The target here is a tail assembly chaperone, and the binder is a 69-residue minibinder.

Target: MSETAPEEIPTVSYQDPDTGEVHTRPMTEDEIARMRKEETVDTLRTQADEAIAYLDARIDLCLLFMGNPAPTPEQTAEQIKVLSDLSAYSAGTLKRLIVVLGELTRRPVGLW

Starting binder: MSKEEKKKKLAEKVDESYDSKIEIIKTLMKEAKPDDPEDLELIKKLGNQLIKNAKVEKEILKYLIEKAN

Structure prediction before any mutation:
């Protein structure tokens, strides 16, 4: 995100219901903030699908390991790494859930 | 405390910890009631994945405790 003011101010257009004429005005700061919030939520939706795929792959490795009746010490060490990775990525996914809940329910994000 | 008693106590703590985490996640999902179906779907996806993770993590950790030694 650029820290400088945008070169262009986003605008909104609307049609006069009586005349049919299209009018354009600059977005208010509240409208800009809402637009930015919607963009953030859309990004989170995309990231959620990627996170789910990553986590499901690790879950499958865990289930495969637990079905092995005689794992070698090397297989066990590798599985501990998989568990550590699953746990770390799960913490990131919980953070994503908390951010989504903050965006959708508390509306703290408009002018924060 | 015997080695077997320590393993059992540790497994019980693992159960309690993950079951509490699952309950918290379920509560968060229940309390968030967005009107937009796409937002509800996002919360469901993330919450359900976290519950799935917690269940698998619980079972593999208990399995490793059982196999210790």
């Amino acid at each position: 995100m650029s820290e400088t003011a945008p070169e262009e101010i986003p605008t909104v257009s609307y049609q006069d219901p009586d005349t049919g004429e299209v009018h354009t005005r600059p977005m208010t700061e509240d409208e800009i903030a809402r637009m930015r919030k919607e963009e953030t939520v859309d990004t989170l939706r995309t990231q959620a699908d990627e996170a789910i795929a990553y986590l499901d792959a690790r879950i499958d490795l865990c289930l495969l390991f637990m079905g092995n009746p005689a794992p070698t010490p090397e297989q066990t060490a590798e599985q501990i790494k998989v568990l550590s990775d699953l746990s770390a990525y799960s913490a990131g996914t919980l953070k994503r859930l908390i951010v989504v809940l903050g965006e959708l329910t508390r509306r703290p994000v408009g002018l924060w | 405390m015997s080695k077997e008693e320590k393993k059992k106590k540790l497994a019980e703590k693992v159960d309690e910890s993950y079951d509490s985490k699952i309950e918290i996640i379920k509560t968060l999902m229940k309390e968030a009631k967005p009107d937009d179906p796409e937002d509800l779907e996002l919360i469901k996806k993330l919450g359900n994945q976290l519950i799935k993770n917690a269940k698998v993590e619980k079972e593999i950790l208990k399995y490793l405790i059982e196999k210790a030694n």

All of this is modelled: the structures and the outcomes are computed, and nothing has been measured.

The first mutant carries K52N and L64S together. For this variant, binding to the target probably deteriorates, so the template stays as it was. Both residues sit on the binder's second helix. Lys52 forms a salt bridge with the target's Asp56 and packs against its Ile59, while Leu64, near the helix's end, packs on the target's Phe65. With both changed, the model no longer settles on a reliable placement. My guess is that losing a charge partner and a greasy contact both hurt, but the pair can't be separated.

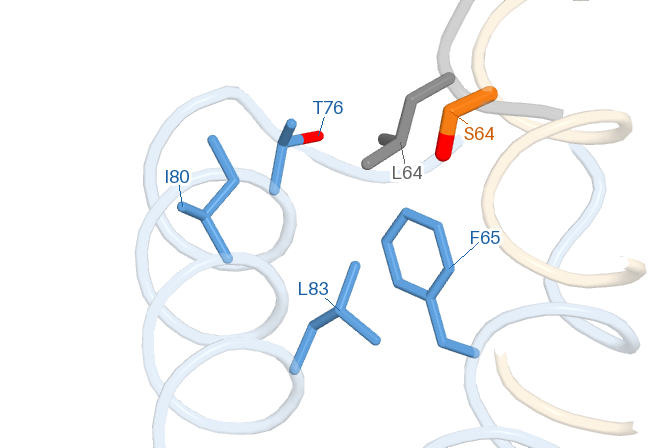
L64S close up, with the old side chain in gray, the new one in orange and the target's Phe65, Thr76, Ile80 and Leu83 in blue. Only one of the repeated predictions is pictured each time, with dashes for its possible hydrogen bonds; only those that persist from model to model count as bonds in the text.

Next come D39A and L61Y, again as a pair. Given these, the mutant is expected to surpass the template in binding the target, and it becomes the new template. Asp39, early in helix 2, pairs with the target's Arg45 and packs on Leu104; Ala39 makes only light contacts. Tyr61 now packs on the target's Leu83, which Leu61 only grazed. In the loop between the helices, Ala32 and Pro34 gain contacts with the target's Leu101 and Leu104, and Asp35 pairs with its Lys37. The larger aromatic ring plausibly helps at 61, though neither change can claim the gain alone.

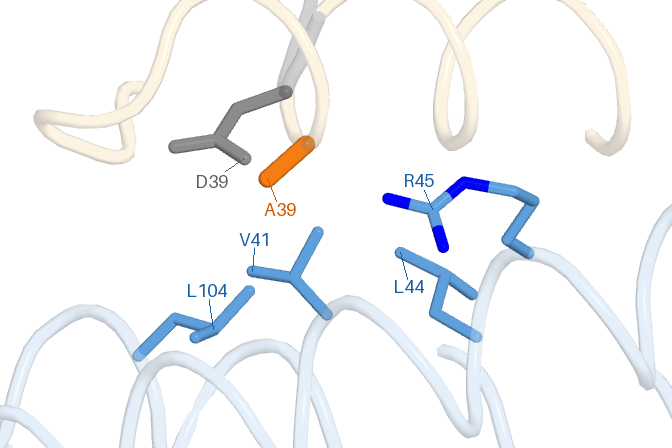
D39A close up, with the target's Val41, Leu44, Arg45 and Leu104.

The next change is N53D, in the middle of helix 2. What it produces, where the target is concerned, is tighter predicted binding, and it is carried forward. Asn53 already packs on the target's Leu55 and Leu86 and hydrogen-bonds to Ser90. Asp53 keeps all of that and adds Ile59. Elsewhere, the binder's Lys21 picks up a hydrogen bond to the same Ser90. The two side chains are nearly the same size, so the swap probably costs little in fit.

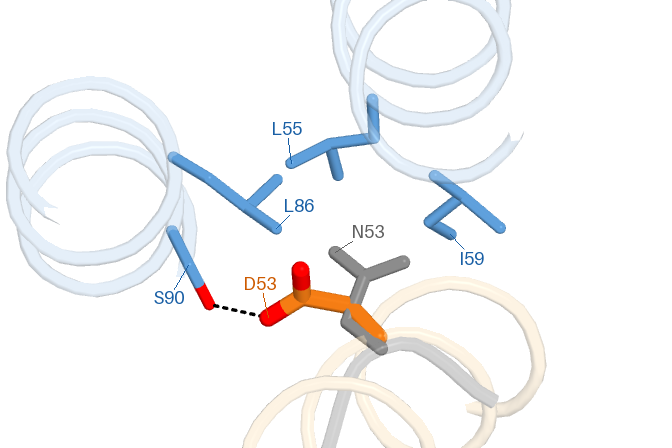
N53D close up, with the target's Leu55, Ile59, Leu86 and Ser90.

A32L goes into the loop between the helices. The model renders this binder far less sticky toward the target, and the change is dropped. Ala32 is a small residue resting on the target's Leu101. With leucine there, no dependable placement comes out. The likely reason is bulk: a tight spot that accepts a methyl group may have no room for a larger side chain.

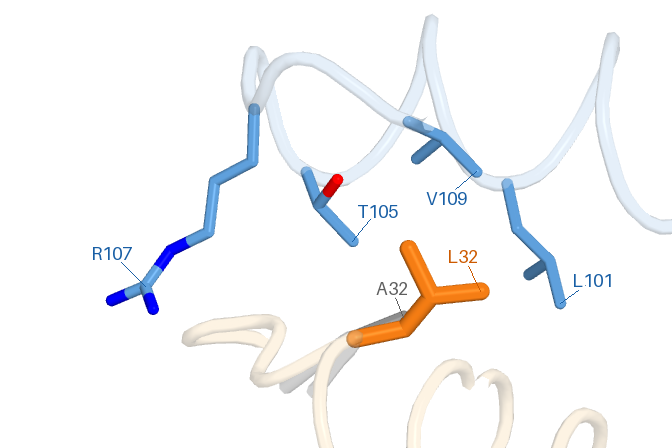
A32L close up, with the target's Leu101, Thr105, Arg107 and Val109.

L50T alters the binder at the center of helix 2. Its predicted grip on the target is thereby loosened badly, and the template stands. Leu50 packs on the target's Ser90, Thr93 and Leu94, and the mutant has no trustworthy pose to replace those contacts. Threonine is smaller and more polar, so it probably fills this largely greasy site poorly.

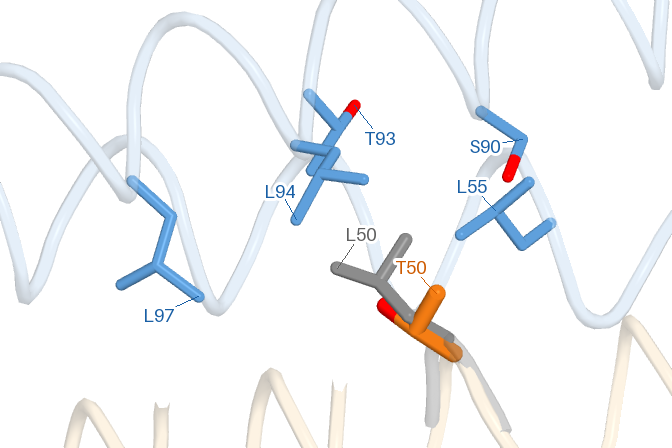
L50T close up, laid onto the template's pose, with the target's Leu55, Ser90, Thr93, Leu94 and Leu97.

L42G sits one helical stretch earlier. Predicted annotation: strongly affinity-reducing, so it is not kept. Leu42 packs on the target's Leu44 and on Arg45. Glycine has no side chain to offer either of them, and it also tends to loosen a helix, which may be why the model loses its confidence in the complex.

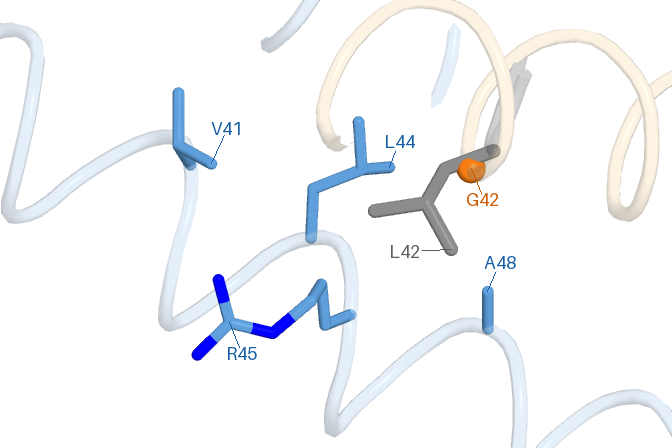
L42G close up, with the target's Val41, Leu44, Arg45 and Ala48.

Then E57R, a charge reversal on helix 2. For this variant, binding to the target probably deteriorates, and by a lot; the template keeps Glu57. That glutamate packs on the target's Leu83, Leu86 and Ser87 and hydrogen-bonds to Ser87. The arginine version gives no firm pose, perhaps because the longer, oppositely charged side chain doesn't settle in this setting.

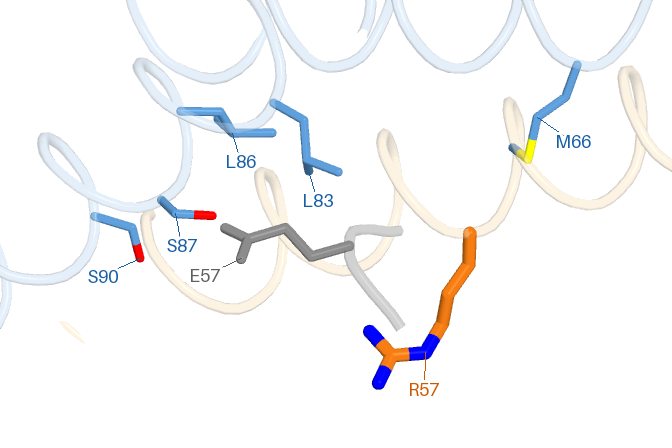
E57R close up, laid onto the template's pose, with the target's Met66, Leu83, Leu86, Ser87 and Ser90.

Y18L is on helix 1. Given this change, the mutant is expected to fall far short of the template in binding the target, and it is set aside. The odd part is that Tyr18 only lightly touches the target's Ser87, so the contacts don't explain so large a drop.

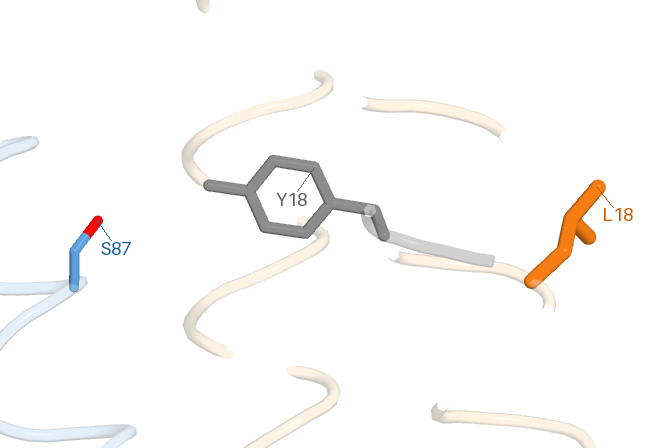
Y18L close up, laid onto the template's pose, with the target's Ser87.

I60N puts a polar residue into the later part of helix 2. What it produces, where the target is concerned, is much tighter predicted binding, and it joins the template. Ile60 packs on the target's Cys62, Met66, Gln79 and Leu83. Asn60 still packs on Cys62, Met66 and Leu83, and now hydrogen-bonds to Gln79 and to the backbone of Cys62. The binder's Lys67 also gains a hydrogen bond to the backbone of Pro69. Presumably the amide satisfies polar groups that isoleucine could only cover.

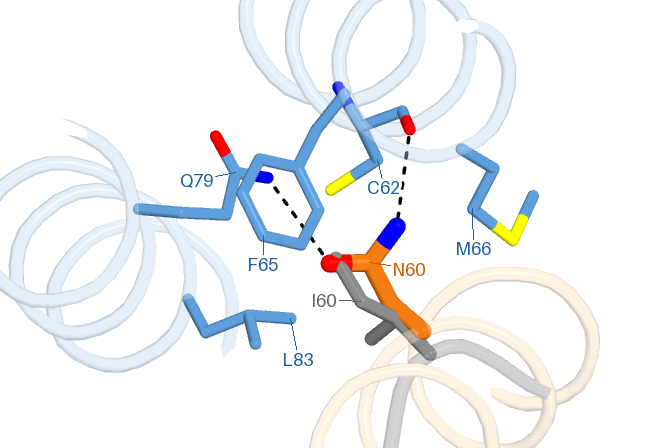
I60N close up, with the target's Cys62, Phe65, Met66, Gln79 and Leu83.

K21V and E38F arrive together, one on each helix. The model renders this binder less sticky toward the target, so neither is kept. Lys21 only brushes the target's Ser90, and Val21 holds no lasting contact. Glu38 packs on the target's Val41 and pairs with its Arg45; Phe38 keeps Val41 but has no charge for Arg45. That lost pairing is a plausible cause, with the caveat that two changes are mixed here.

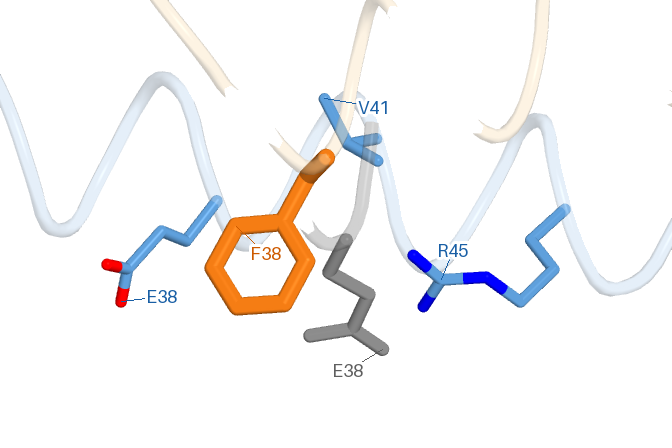
E38F close up, with the target's own Glu38, Val41 and Arg45.

L46I and E59Q are another helix 2 pair. The binder is altered by both, yet its predicted grip on the target is kept about as it was, and the template doesn't change. Leu46 packs on the target's Ala48 and Thr93; Ile46 packs on Leu44, Ala48 and Leu97. Gln59 rests on Met66 just as Glu59 does. Swapping one greasy side chain for another of equal size is a mild change, which fits the result.

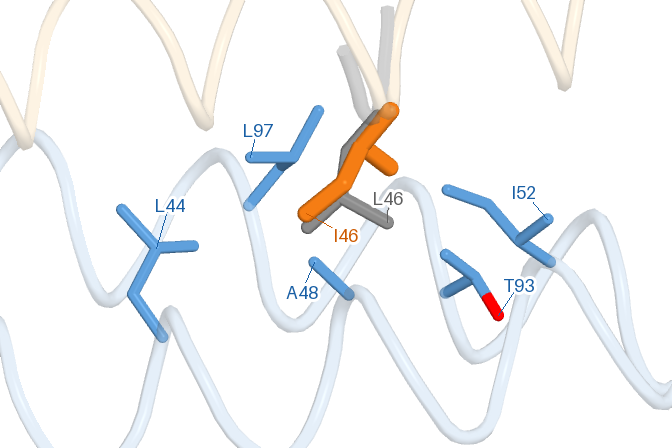
L46I close up, with the target's Leu44, Ala48, Ile52, Thr93 and Leu97.

N60D revisits position 60. Predicted annotation: affinity-reducing, and severely so, which leaves Asn60 in the template. Asparagine and aspartate are almost the same size, so the added negative charge is the likely culprit beside the target's Cys62, Met66 and Leu83. The model finds no convincing pose for the mutant.

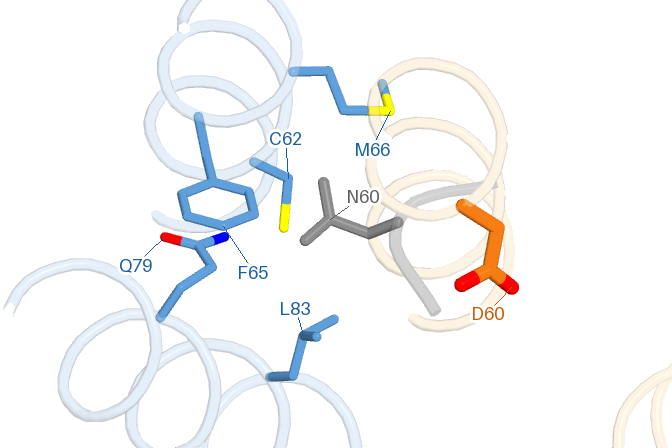
N60D close up, laid onto the template's pose, with the target's Cys62, Phe65, Met66, Gln79 and Leu83.

K45R keeps the positive charge on helix 2. Even so, for this variant, binding to the target probably deteriorates sharply, and Lys45 stays. The lysine packs on the target's Ile52. In the mutant the whole binder shifts to another pose, where Arg45 holds nothing on the target consistently. Arginine is bulkier, which may matter, but the contacts don't really account for such a large effect.

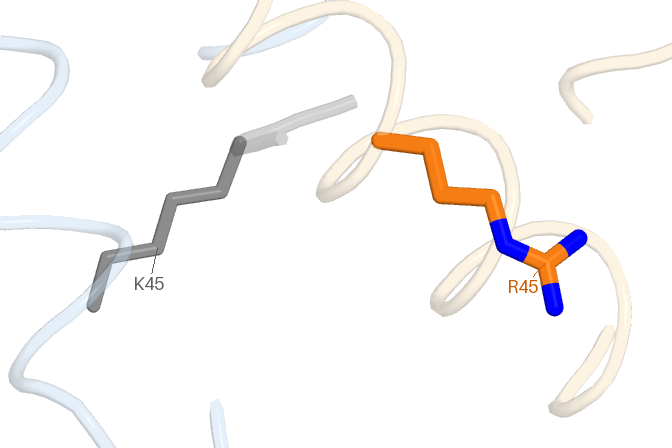
K45R close up, with the old binder laid onto the new pose and no target residue near enough to draw.

E57L tries a greasy side chain at position 57. Given this change, the mutant is expected to fall short of the template in binding the target, and it isn't adopted. The binder moves, and Leu57 ends up packing on the target's Ser90, Thr93, Leu94 and Leu97 instead of Leu83, Leu86 and Ser87. Leucine can't make the glutamate's hydrogen bond to Ser87, and its greasiness may favor the other patch.

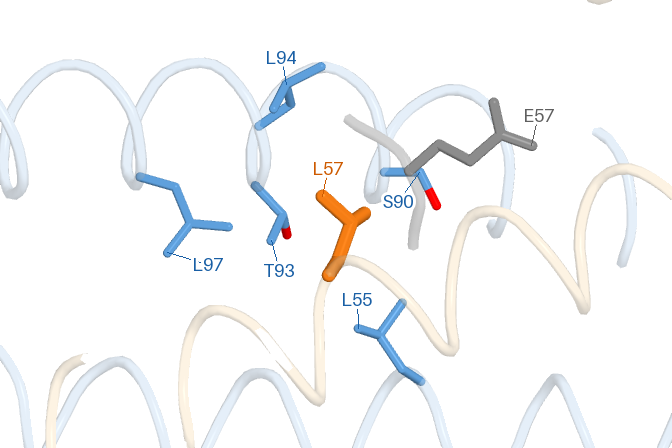
E57L close up, with the old binder laid onto the new pose and the target's Leu55, Ser90, Thr93, Leu94 and Leu97.

E38A trims the glutamate at the start of helix 2. What it produces, where the target is concerned, is far weaker predicted binding, and the template keeps Glu38. Alanine can neither pair with the target's Arg45 nor reach far over Val41, and the binder again lands in a different pose, with Ala38 holding no steady contact. Loss of the charge pair is the natural suspect.

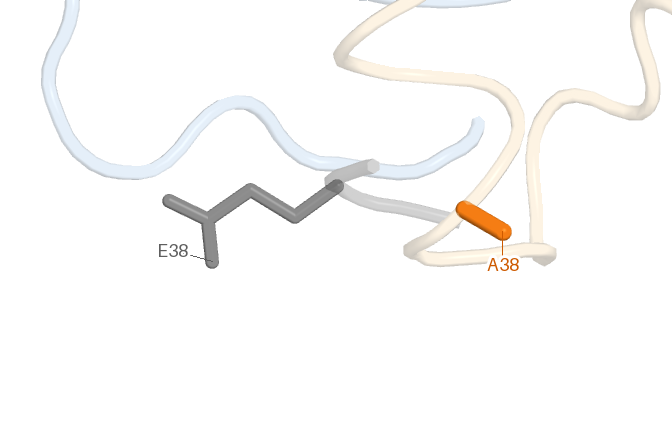
E38A close up, with the old binder laid onto the new pose and no target residue near enough to draw.

E57R now gets a second test, on a template that has Asn60 where the earlier one had Ile60. This time the model renders the binder stickier toward the target, and the change is carried forward. Arg57 packs on the target's Leu83, Leu86 and Ser87 and hydrogen-bonds to Ser87, exactly as Glu57 does. Small gains appear nearby, with Leu50 reaching Leu55 and Asp53 reaching Ile59. Since position 60 is the only difference between the two templates, the benefit seems to depend on Asn60, though the contacts don't show how.

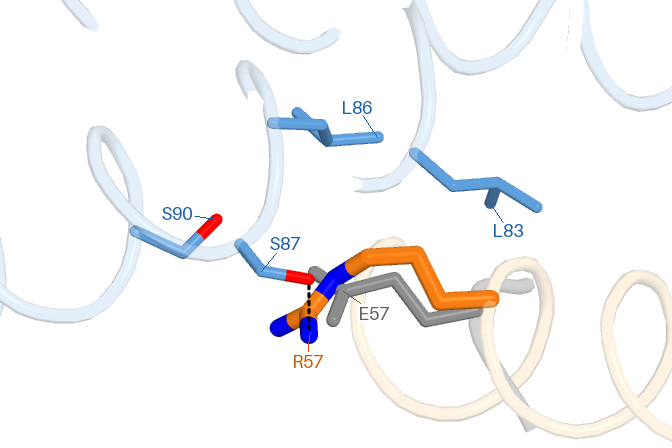
E57R close up, with the target's Leu83, Leu86, Ser87 and Ser90.

Y63D swaps an aromatic ring for an acid near the end of helix 2. The binder is altered, but its predicted grip on the target is kept roughly as it was, so the template stays. Tyr63 packs on the target's Phe65 and Met66 and hydrogen-bonds to the backbone of Asn68. Asp63 keeps only Met66. The binder's Lys67 switches its hydrogen bond from the backbone of Pro69 to that of Asn68, which may offset part of the loss.

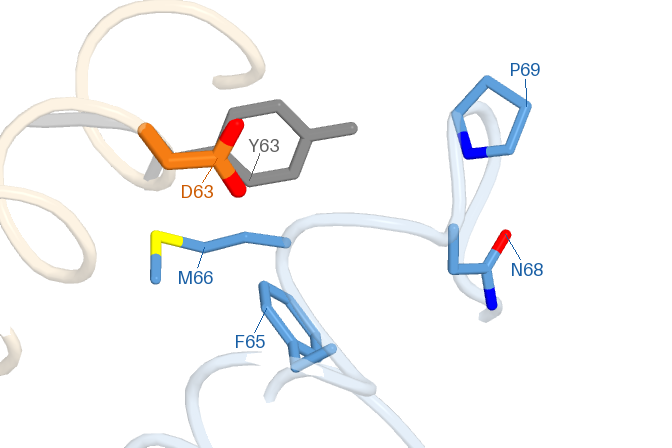
Y63D close up, with the target's Phe65, Met66, Asn68 and Pro69.

K45E and N60E put two acids on helix 2. Predicted annotation: affinity-reducing, so both are discarded. Glu45 loses the steady packing on the target's Ile52. Glu60 gives up everything Asn60 had and packs on Leu97 instead, in a shifted pose. Added negative charge probably suits neither spot, but the two effects can't be told apart.

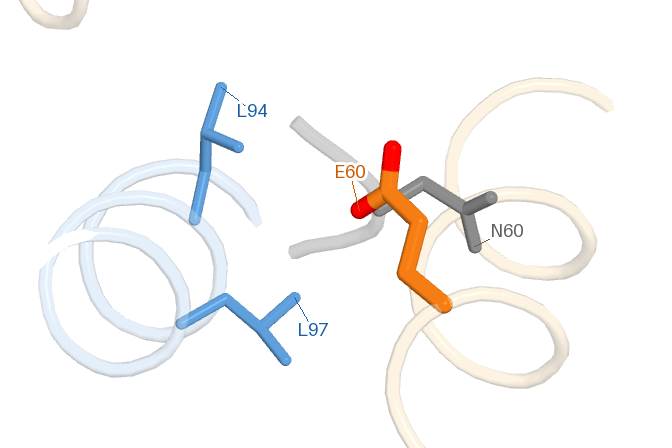
N60E close up, with the old binder laid onto the new pose and the target's Leu94 and Leu97.

That was the last mutant. The overall best is the template with E57R added, which carries D39A, N53D, E57R, I60N and L61Y relative to the start and is predicted to bind far better than it.

Final binder: MSKEEKKKKLAEKVDESYDSKIEIIKTLMKEAKPDDPEALELIKKLGNQLIKDAKVRKENYKYLIEKAN

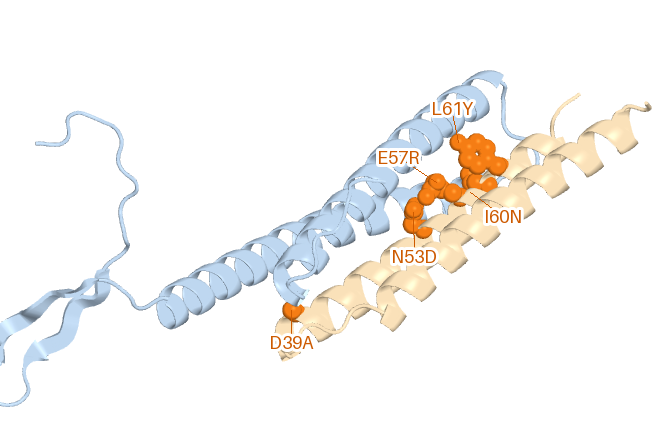
The whole final complex, with the target in pale blue, the binder in pale orange and the side chains that differ from the start as orange spheres.

So what does this target want? The predictions favor a second helix that carries most of the interface. Leucines at 42 and 50 should stay large and greasy, and 46 accepts leucine or isoleucine. Position 38 wants an acid facing the target's Arg45, and 45 does best with lysine. Position 53 favors aspartate, and 60 favors a neutral amide that can hydrogen-bond while it packs; avoid acids there. Arginine at 57 looks good only alongside Asn60, and leucine there does not. Tyr61 may help, but it was only seen together with D39A. Position 63 is forgiving. Keep residue 32 small and leave Tyr18 alone, even though its contacts don't say why. Lys52 and Leu64 are best left in place too, with less certainty, since they were only changed together.